# Reviewing a nanobody against a DUF6984 family protein

The target was a DUF6984 family protein from Sphingobacterium daejeonense.

Target sequence: MENRNLNIQEVLFVESLLKDTVEWKKYILQLRTAKIIDLNVKYCLRFLLQEYNYNDIETFGSNMLQKQVIDLDSVPVLISLDLDRNGNLYELDVWKSDFSDISINIFDTKVVVVNRH

Starting nanobody: QVQLVESGGGSVQAGGSLRLSCAASGVGRMFIREGWFRQAPGKQREFVAAIYPHIGNYYYADSVKGRFTITRDNAKNTMYLQMDSLKPEDTAVYYCNAFVPHEVIIQAMYWGQGTQVTVSS

In silico complex, binder last:
Amino acid sequence: MENRNLNIQEVLFVESLLKDTVEWKKYILQLRTAKIIDLNVKYCLRFLLQEYNYNDIETFGSNMLQKQVIDLDSVPVLISLDLDRNGNLYELDVWKSDFSDISINIFDTKVVVVNRH
Amino acid sequence: QVQLVESGGGSVQAGGSLRLSCAASGVGRMFIREGWFRQAPGKQREFVAAIYPHIGNYYYADSVKGRFTITRDNAKNTMYLQMDSLKPEDTAVYYCNAFVPHEVIIQAMYWGQGTQVTVSS
Repeated sequence: MENRNLNIQEVLFVESLLKDTVEWKKYILQLRTAKIIDLNVKYCLRFLLQEYNYNDIETFGSNMLQKQVIDLDSVPVLISLDLDRNGNLYELDVWKSDFSDISINIFDTKVVVVNRH
Repeated sequence: QVQLVESGGGSVQAGGSLRLSCAASGVGRMFIREGWFRQAPGKQREFVAAIYPHIGNYYYADSVKGRFTITRDNAKNTMYLQMDSLKPEDTAVYYCNAFVPHEVIIQAMYWGQGTQVTVSS
């Protein structure tokens, strides 16, 4: 249950999603100073922002963006970046639509490049 | 504690309909994803349908598209599976599952105990 830093692949992936948002500068700053609460779910990231302590974790507020990538078996992998009730970065959620295991490496930009939406 | 309870199973003739319910208790938060799975005798458990309330999305296995409809009643914290045009190959134990948005440490996935659906020719 320890917090950790984001690694470079995670930072690059989330920043690639944020570039299309109106308040991207705010979110990039939050991302670059946040830690991760490990949910033990592959590719999913719960952000612990610098100004929050462990016991002040907020709850889901809204979905900011949705993308998808088609896995090797043609099943969509859903990607959402969500905000907490204060409008701050909350969670990257990555989930395959039929609940099966994801075959592609989501954080590998070469495979994500195909996802337009 | 979070509990999922399926109901609505039973026996029906081919071409008939059933509506399964998955009622959740012990949860004060929105689920981020919920699904239905089924397991027929001698087969592996297979995906049927899913709903993603936080993004407003649905997904169906090809074998049930156009015949099954997944919905949610947020006030009752209950998910439904409307099954129309039932076939003998739909005979199985149906399970619901859900992911609860986690407090601090672990996204927890919960399963119901299952409800039997039997479709006779």

All structures and outcomes here come from a prediction model, and real binding may differ. Numbering runs sequentially along each chain, without an antibody scheme.

The starting design lay across target strands and neighboring loops. In CDR2, Y52 rested on target L78, W95, S97 and F99, while Y59 covered target V75, P76, S97 and D98. Binder R33, in CDR1, formed a salt bridge with target D93. Binder F37, A50 and N97 gathered around target F99, and CDR3 reached target L39 and V41 through Q107.

Each mutant was made from the best design so far, the template, and compared with it. All substitutions are in the binder.

## R to A at position 29, E to Y at 34, A to T at 50

This mutant was far less likely to bind, by the model, and had no reliable pose. R29 had made no lasting contact, but E34 had grazed target F99 and A50 had sat against it. Larger side chains may have crowded that ring.

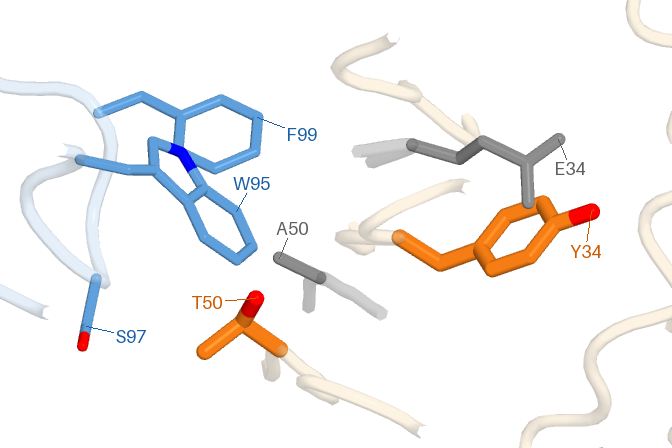
A to T at 50 and E to Y at 34 near target W95, S97 and F99, with old side chains gray, new ones orange and target residues blue. Only one of the repeated predictions is pictured each time, with dashes for its possible hydrogen bonds; only those that persist from model to model count as bonds in the text.

## I to T at position 55, Q to L at 107

Predicted binding became far less likely, and the model could not place the nanobody with confidence. I55 had leaned on target N63, Q66 and L78, and Q107 on target L39 and V41. Threonine offers less nonpolar surface and leucine lacks glutamine's amide, so either could have mattered.

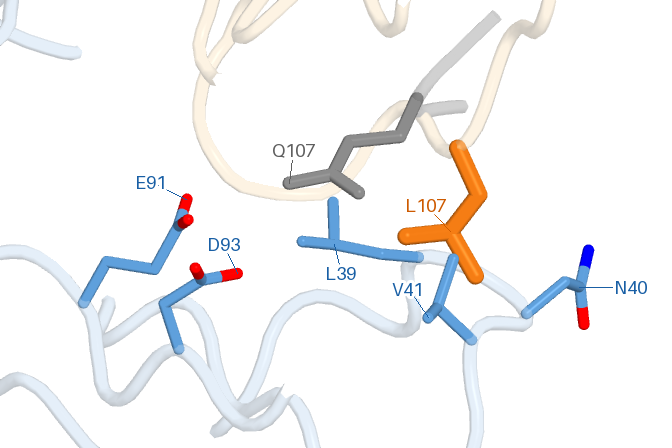
Q to L at 107, overlaid on the template's pose, near target L39 and V41.

## I to V at position 32, Y to W at 59

The model made this pair far less likely to bind and found no convincing pose. I32 had only brushed target E91 and D93, whereas Y59 had covered the patch around target P76. The bulkier tryptophan may have fitted poorly there.

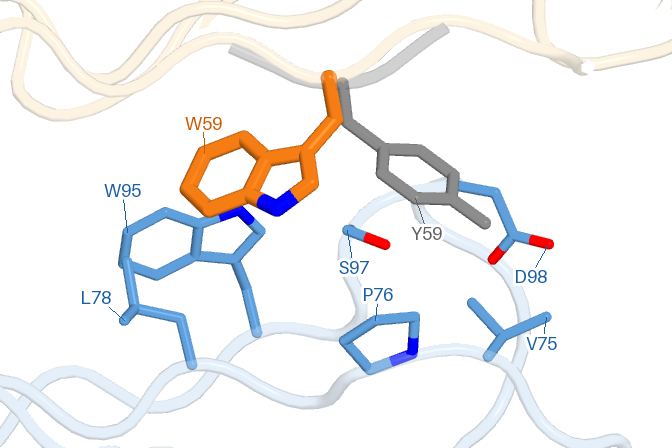
Y to W at 59 near target V75, P76, S97 and D98.

## E to I at position 34, H to R at 54, N to V at 57

This mutant was more likely to bind, by the model, and became the template. H54 had touched target F60 and hydrogen-bonded to target S80. R54 kept the F60 contact and formed salt bridges with target D82, E91 and D93, an acidic cluster suited to a long, positive side chain.

V57 settled against target L78 and R116, where asparagine had only skimmed L78, and I34 made no steady contact. Binder F47 also gained target F99, and Y52 a hydrogen bond to the target K96 backbone. The salt bridges plausibly helped, but no substitution was tested alone.

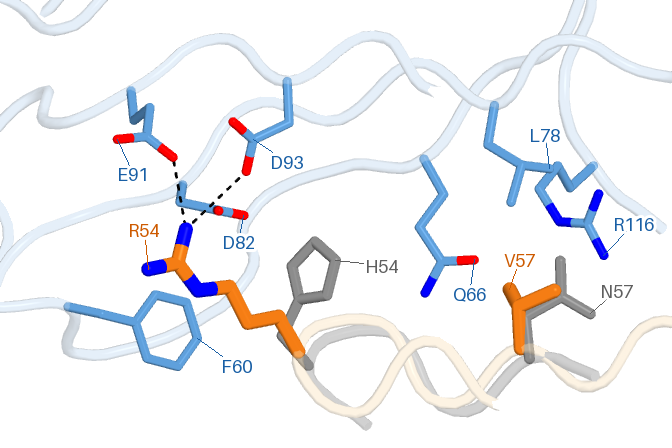
H to R at 54 and N to V at 57 near target F60, L78, D82, E91, D93 and R116.

## M to K at position 30, Y to L at 59

Binding was far less likely in the prediction, with no dependable pose. M30 had only grazed target F60 in this template. The likelier cost was losing Y59's flat ring against target V75, P76, S97 and D98.

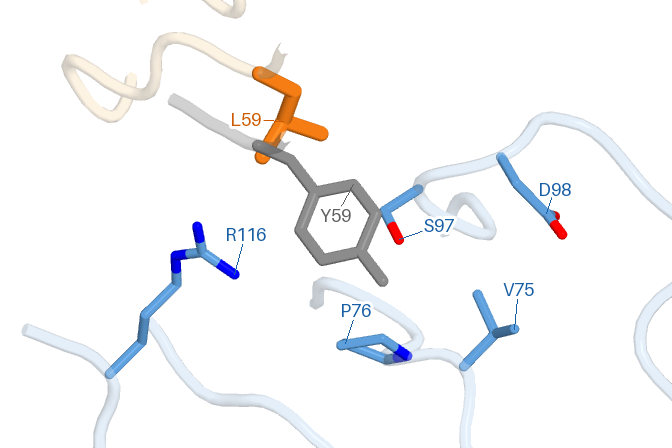
Y to L at 59 near target V75, P76, S97 and D98.

## Y to Q at position 59, I to L at 105

By the model, this mutant was far less likely to bind and could not be placed reliably. I105 had lacked a steady contact, which pointed to position 59, where flexible, polar glutamine probably could not replace the ring.

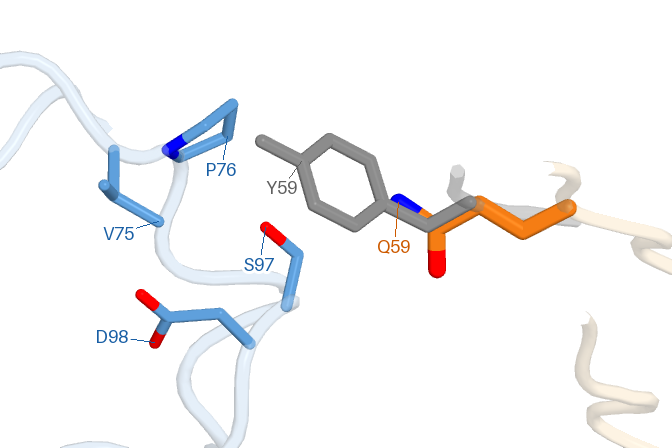
Y to Q at 59 near target V75, P76, S97 and D98.

## R to G at position 29, R to Y at 33, I to F at 55

These substitutions left the nanobody far less likely to bind, with no clear predicted pose. R29 had merely brushed target T59, but R33 had lain against target W95 and F99, and I55 against target N63 and Q66. Rigid rings may have been awkward in either place.

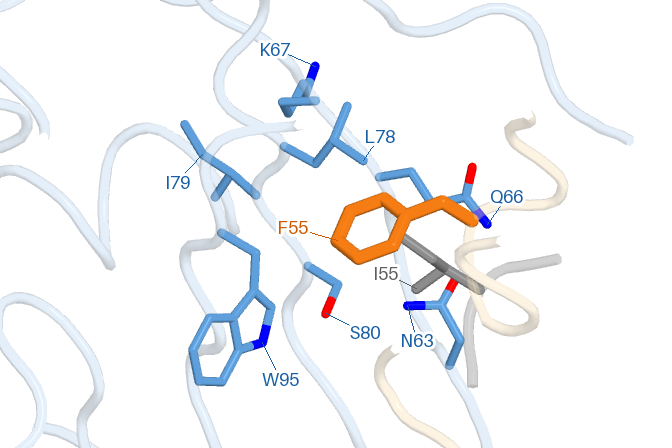
I to F at 55 near target N63, Q66 and L78.

## R to V at position 33, R to Y at 54

The modelled chance of binding fell steeply, and no trustworthy pose remained. Valine was probably too short to match R33's reach over target W95 and F99, and tyrosine could not reproduce R54's salt bridges to the acidic cluster.

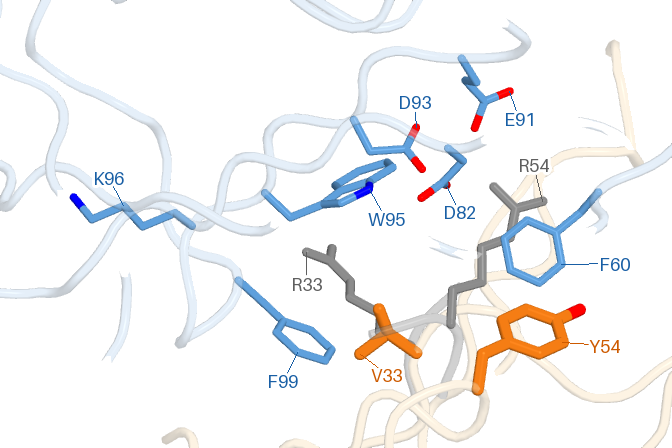
R to Y at 54 and R to V at 33, overlaid on the template's pose, near target D82, E91, D93 and W95.

## R to Q at position 29, Y to K at 52, Y to D at 59

This mutant was predicted to be far less likely to bind, and its placement was uncertain. Beyond R29's faint contact, it gave up both CDR2 tyrosines, including Y52's fit against target L78, W95 and F99. Charges probably suited these surfaces poorly, especially aspartate beside target D98.

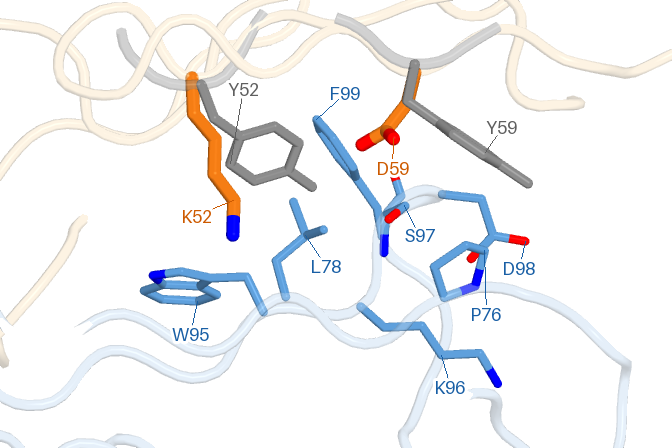
Y to K at 52 and Y to D at 59, overlaid on the template's pose, near target L78, W95, D98 and F99.

## R to S at position 29, Y to L at 59

Again the model found binding far less likely and gave no firm pose. R29 had been marginal, and leucine at 59 had now fared badly with different partners, strengthening the inference that the patch around target P76 preferred tyrosine.

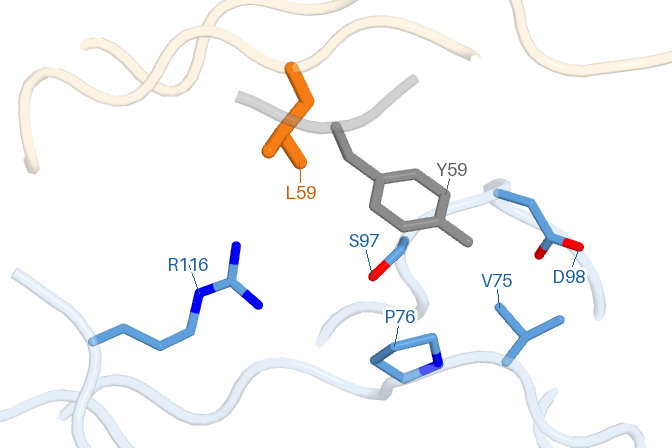
Y to L at 59 near target V75, P76, S97 and D98.

## I to R at position 32, I to M at 34

The model judged this mutant more likely to bind, and it became the template. I32 had rested on target W95. R32 instead formed salt bridges with target E91 and D93, despite lying near the positive target R46. M34 lightly touched target F99, and binder I55 lost target L78.

Binder R54 now paired only with target D82, so the arginines divided the acidic cluster between them. That may explain the gain, though M34 could have contributed.

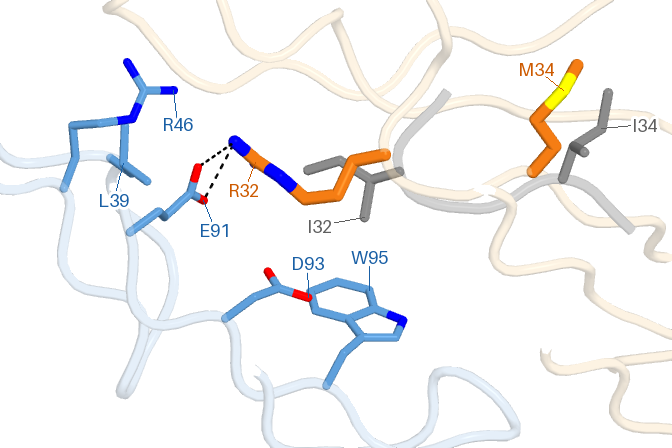
I to R at 32 and I to M at 34 near target R46, E91, D93 and W95.

## I to G at position 105, Q to L at 107

This pair was less likely to bind, by the model. G105 skimmed target I37, D38 and L39, where isoleucine had skimmed L39, and L107 kept glutamine's contact with target V41. Binder R32 lost its close packing against target D93. Glycine may have loosened CDR3, but the contacts gave no clear cause.

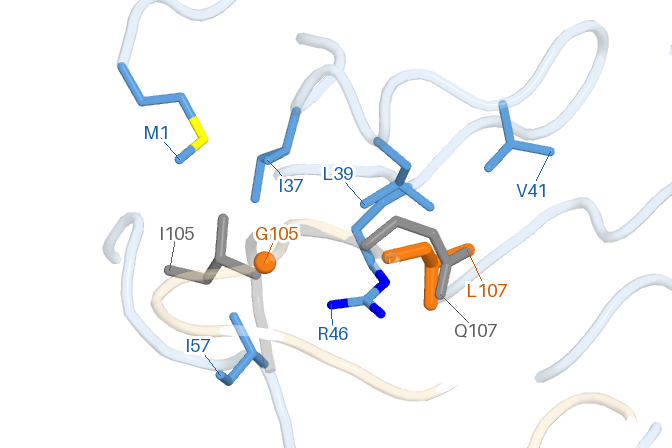
I to G at 105 and Q to L at 107 near target I37, L39 and V41.

## I to T at position 55, A to Y at 108, M to R at 109

Predicted binding was less likely. T55 still touched target N63 and Q66, and hydrogen-bonded to Q66 as I55's backbone had. Y108, like alanine, found no steady partner, while R109 newly grazed target F99. Binder Y52 stopped packing against target S97, perhaps reflecting a poorer CDR2 fit.

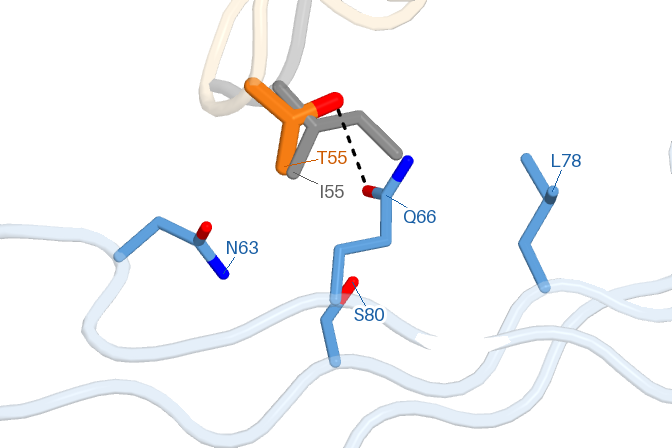
I to T at 55 near target N63, Q66 and L78.

## Q to L at position 107, A to Y at 108, M to R at 109

The model rated this mutant less likely to bind. L107 lost glutamine's contact with target V41, Y108 again found no partner, and R109 only brushed target F99. The previous mutant shared the last two substitutions, so they may also have carried a cost.

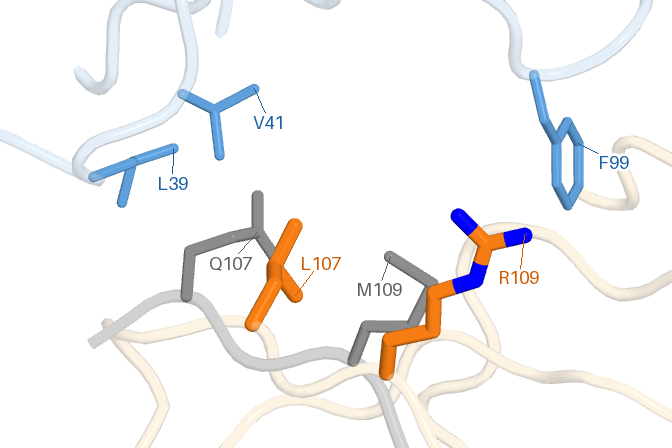
Q to L at 107 and M to R at 109 near target L39, V41 and F99.

## R to S at position 32, Y to L at 52, R to L at 54

Binding became far less likely, by the model, with no credible pose. The mutant removed the charges facing target D82, E91 and D93, along with Y52's ring and the hydroxyl that could bond to the backbone of target K96 and S97. Any of these losses might have sufficed.

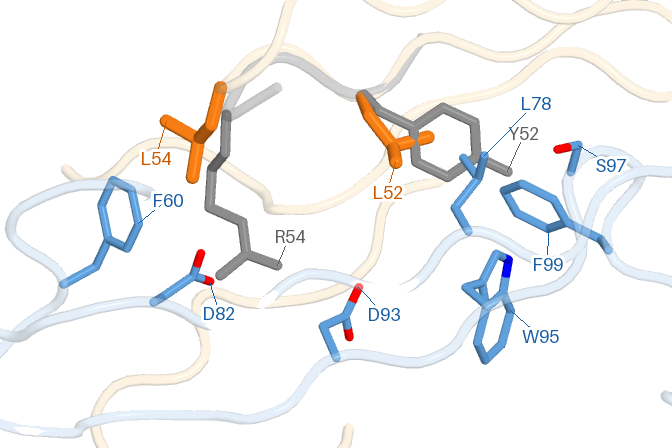
Y to L at 52 and R to L at 54, overlaid on the template's pose, near target F60, D82, W95 and F99.

## P to E at position 101, I to L at 106, M to R at 109

This mutant was about as likely to bind as the template, by the model, and was not kept. None of the original residues had made steady contact. E101 formed a salt bridge with target R46 and a hydrogen bond to target Y90, but sat near the negative target E91. L106 reached target L39, and R109 grazed target F99.

Binder I55 regained target L78, while R32 lost packing against target D93. Gains and costs may have cancelled.

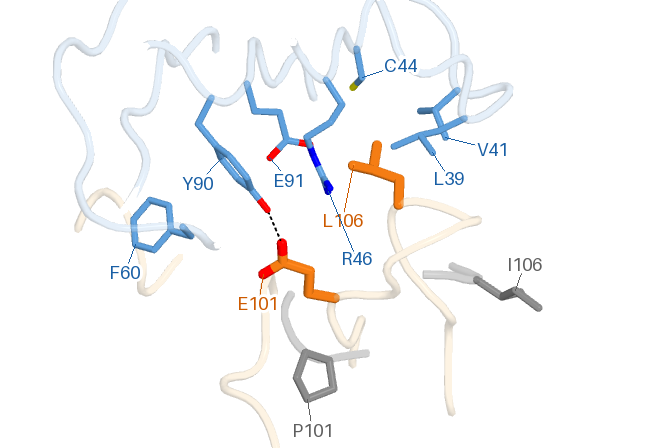
I to L at 106 and P to E at 101, with the template overlaid on the new pose, near target L39, R46, Y90 and E91.

## R to P at position 54, V to T at 104, I to G at 106

The prediction made binding far less likely, and the pose shifted. P54 kept target F60 but lost the salt bridge to target D82. T104 lost valine's faint contact with target R46, and G106 just reached target L39.

Although binder N97 gained target F99, Y52 lost target L78 and its hydrogen bonds to the target backbone. Proline may have distorted CDR2 as well as removing a charge.

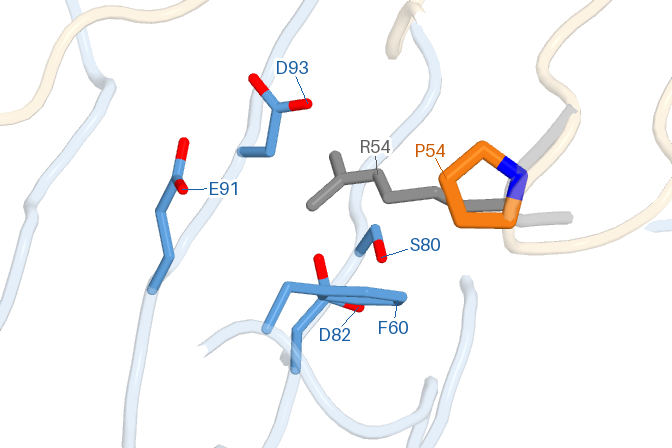
R to P at 54 near target F60, D82, E91 and D93.

## I to L at position 106, Q to L at 107

This pair was less likely to bind in the model. L106 gained target M1 and L39, but L107 only grazed target V41, and binder I55 lost its backbone hydrogen bond to target Q66. Since L106 had appeared in a neutral mutant and every mutant with L107 had declined, position 107 was the likelier cause.

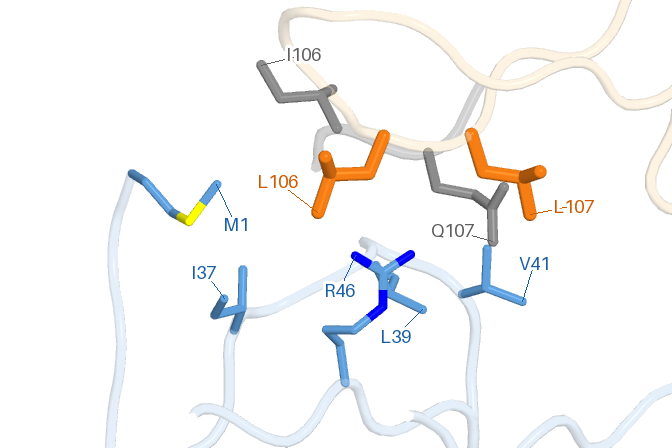
I to L at 106 and Q to L at 107 near target M1, L39 and V41.

## A to M at position 50, I to V at 106, Q to R at 107

By the model, this mutant was far less likely to bind, and no pose was convincing. I106 had lacked a steady contact. Methionine may have overfilled A50's space beside target F99, while arginine put a charge where Q107 had met the nonpolar target V41.

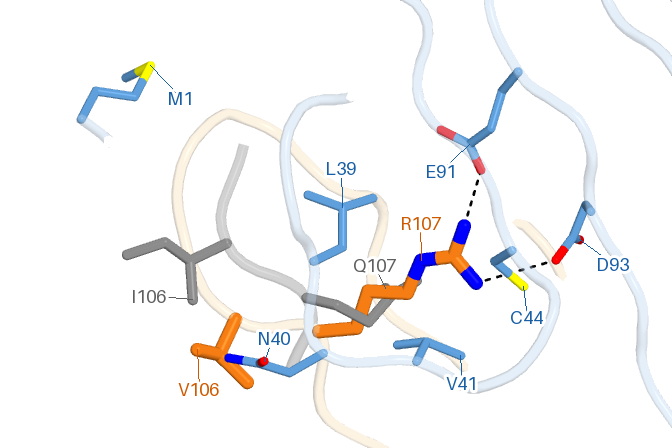
Q to R at 107 and I to V at 106 near target L39, V41 and E91.

## What this target wants from a binder

The best design carried I to R at position 32, E to M at 34, H to R at 54 and N to V at 57. It was more likely to bind than the start, by the model, with a moderately confident interface.

Final nanobody: QVQLVESGGGSVQAGGSLRLSCAASGVGRMFRRMGWFRQAPGKQREFVAAIYPRIGVYYYADSVKGRFTITRDNAKNTMYLQMDSLKPEDTAVYYCNAFVPHEVIIQAMYWGQGTQVTVSS

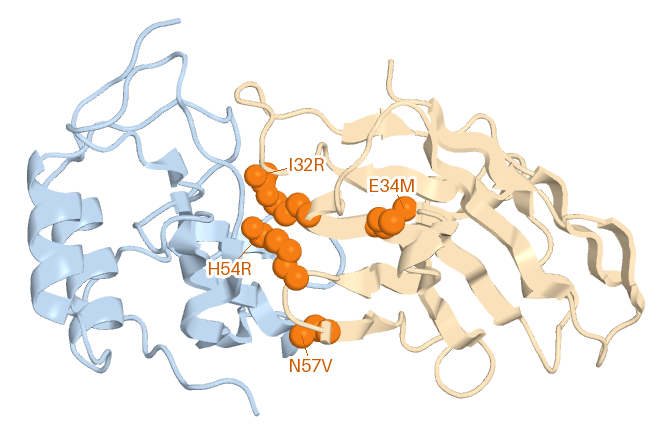
The whole final complex, with the target pale blue, the binder pale orange and side chains that differ from the start as orange spheres.

The predictions favored arginines at binder positions 32, 33 and 54, facing target D82, E91 and D93. They favored tyrosine at 52, against target L78, W95 and F99, and at 59, over target V75 and P76. Around target F99, the best design kept framework F37 and F47 and a small alanine at 50. It held isoleucine at 55 against target N63 and Q66, valine at 57 against target R116, and glutamine at 107 against target V41.

Because substitutions always came in groups, these preferences remain inferences. The predictions argued against replacing either CDR2 tyrosine, removing those arginines, enlarging position 50 or putting leucine at 107, and extra CDR3 contacts brought no predicted gain.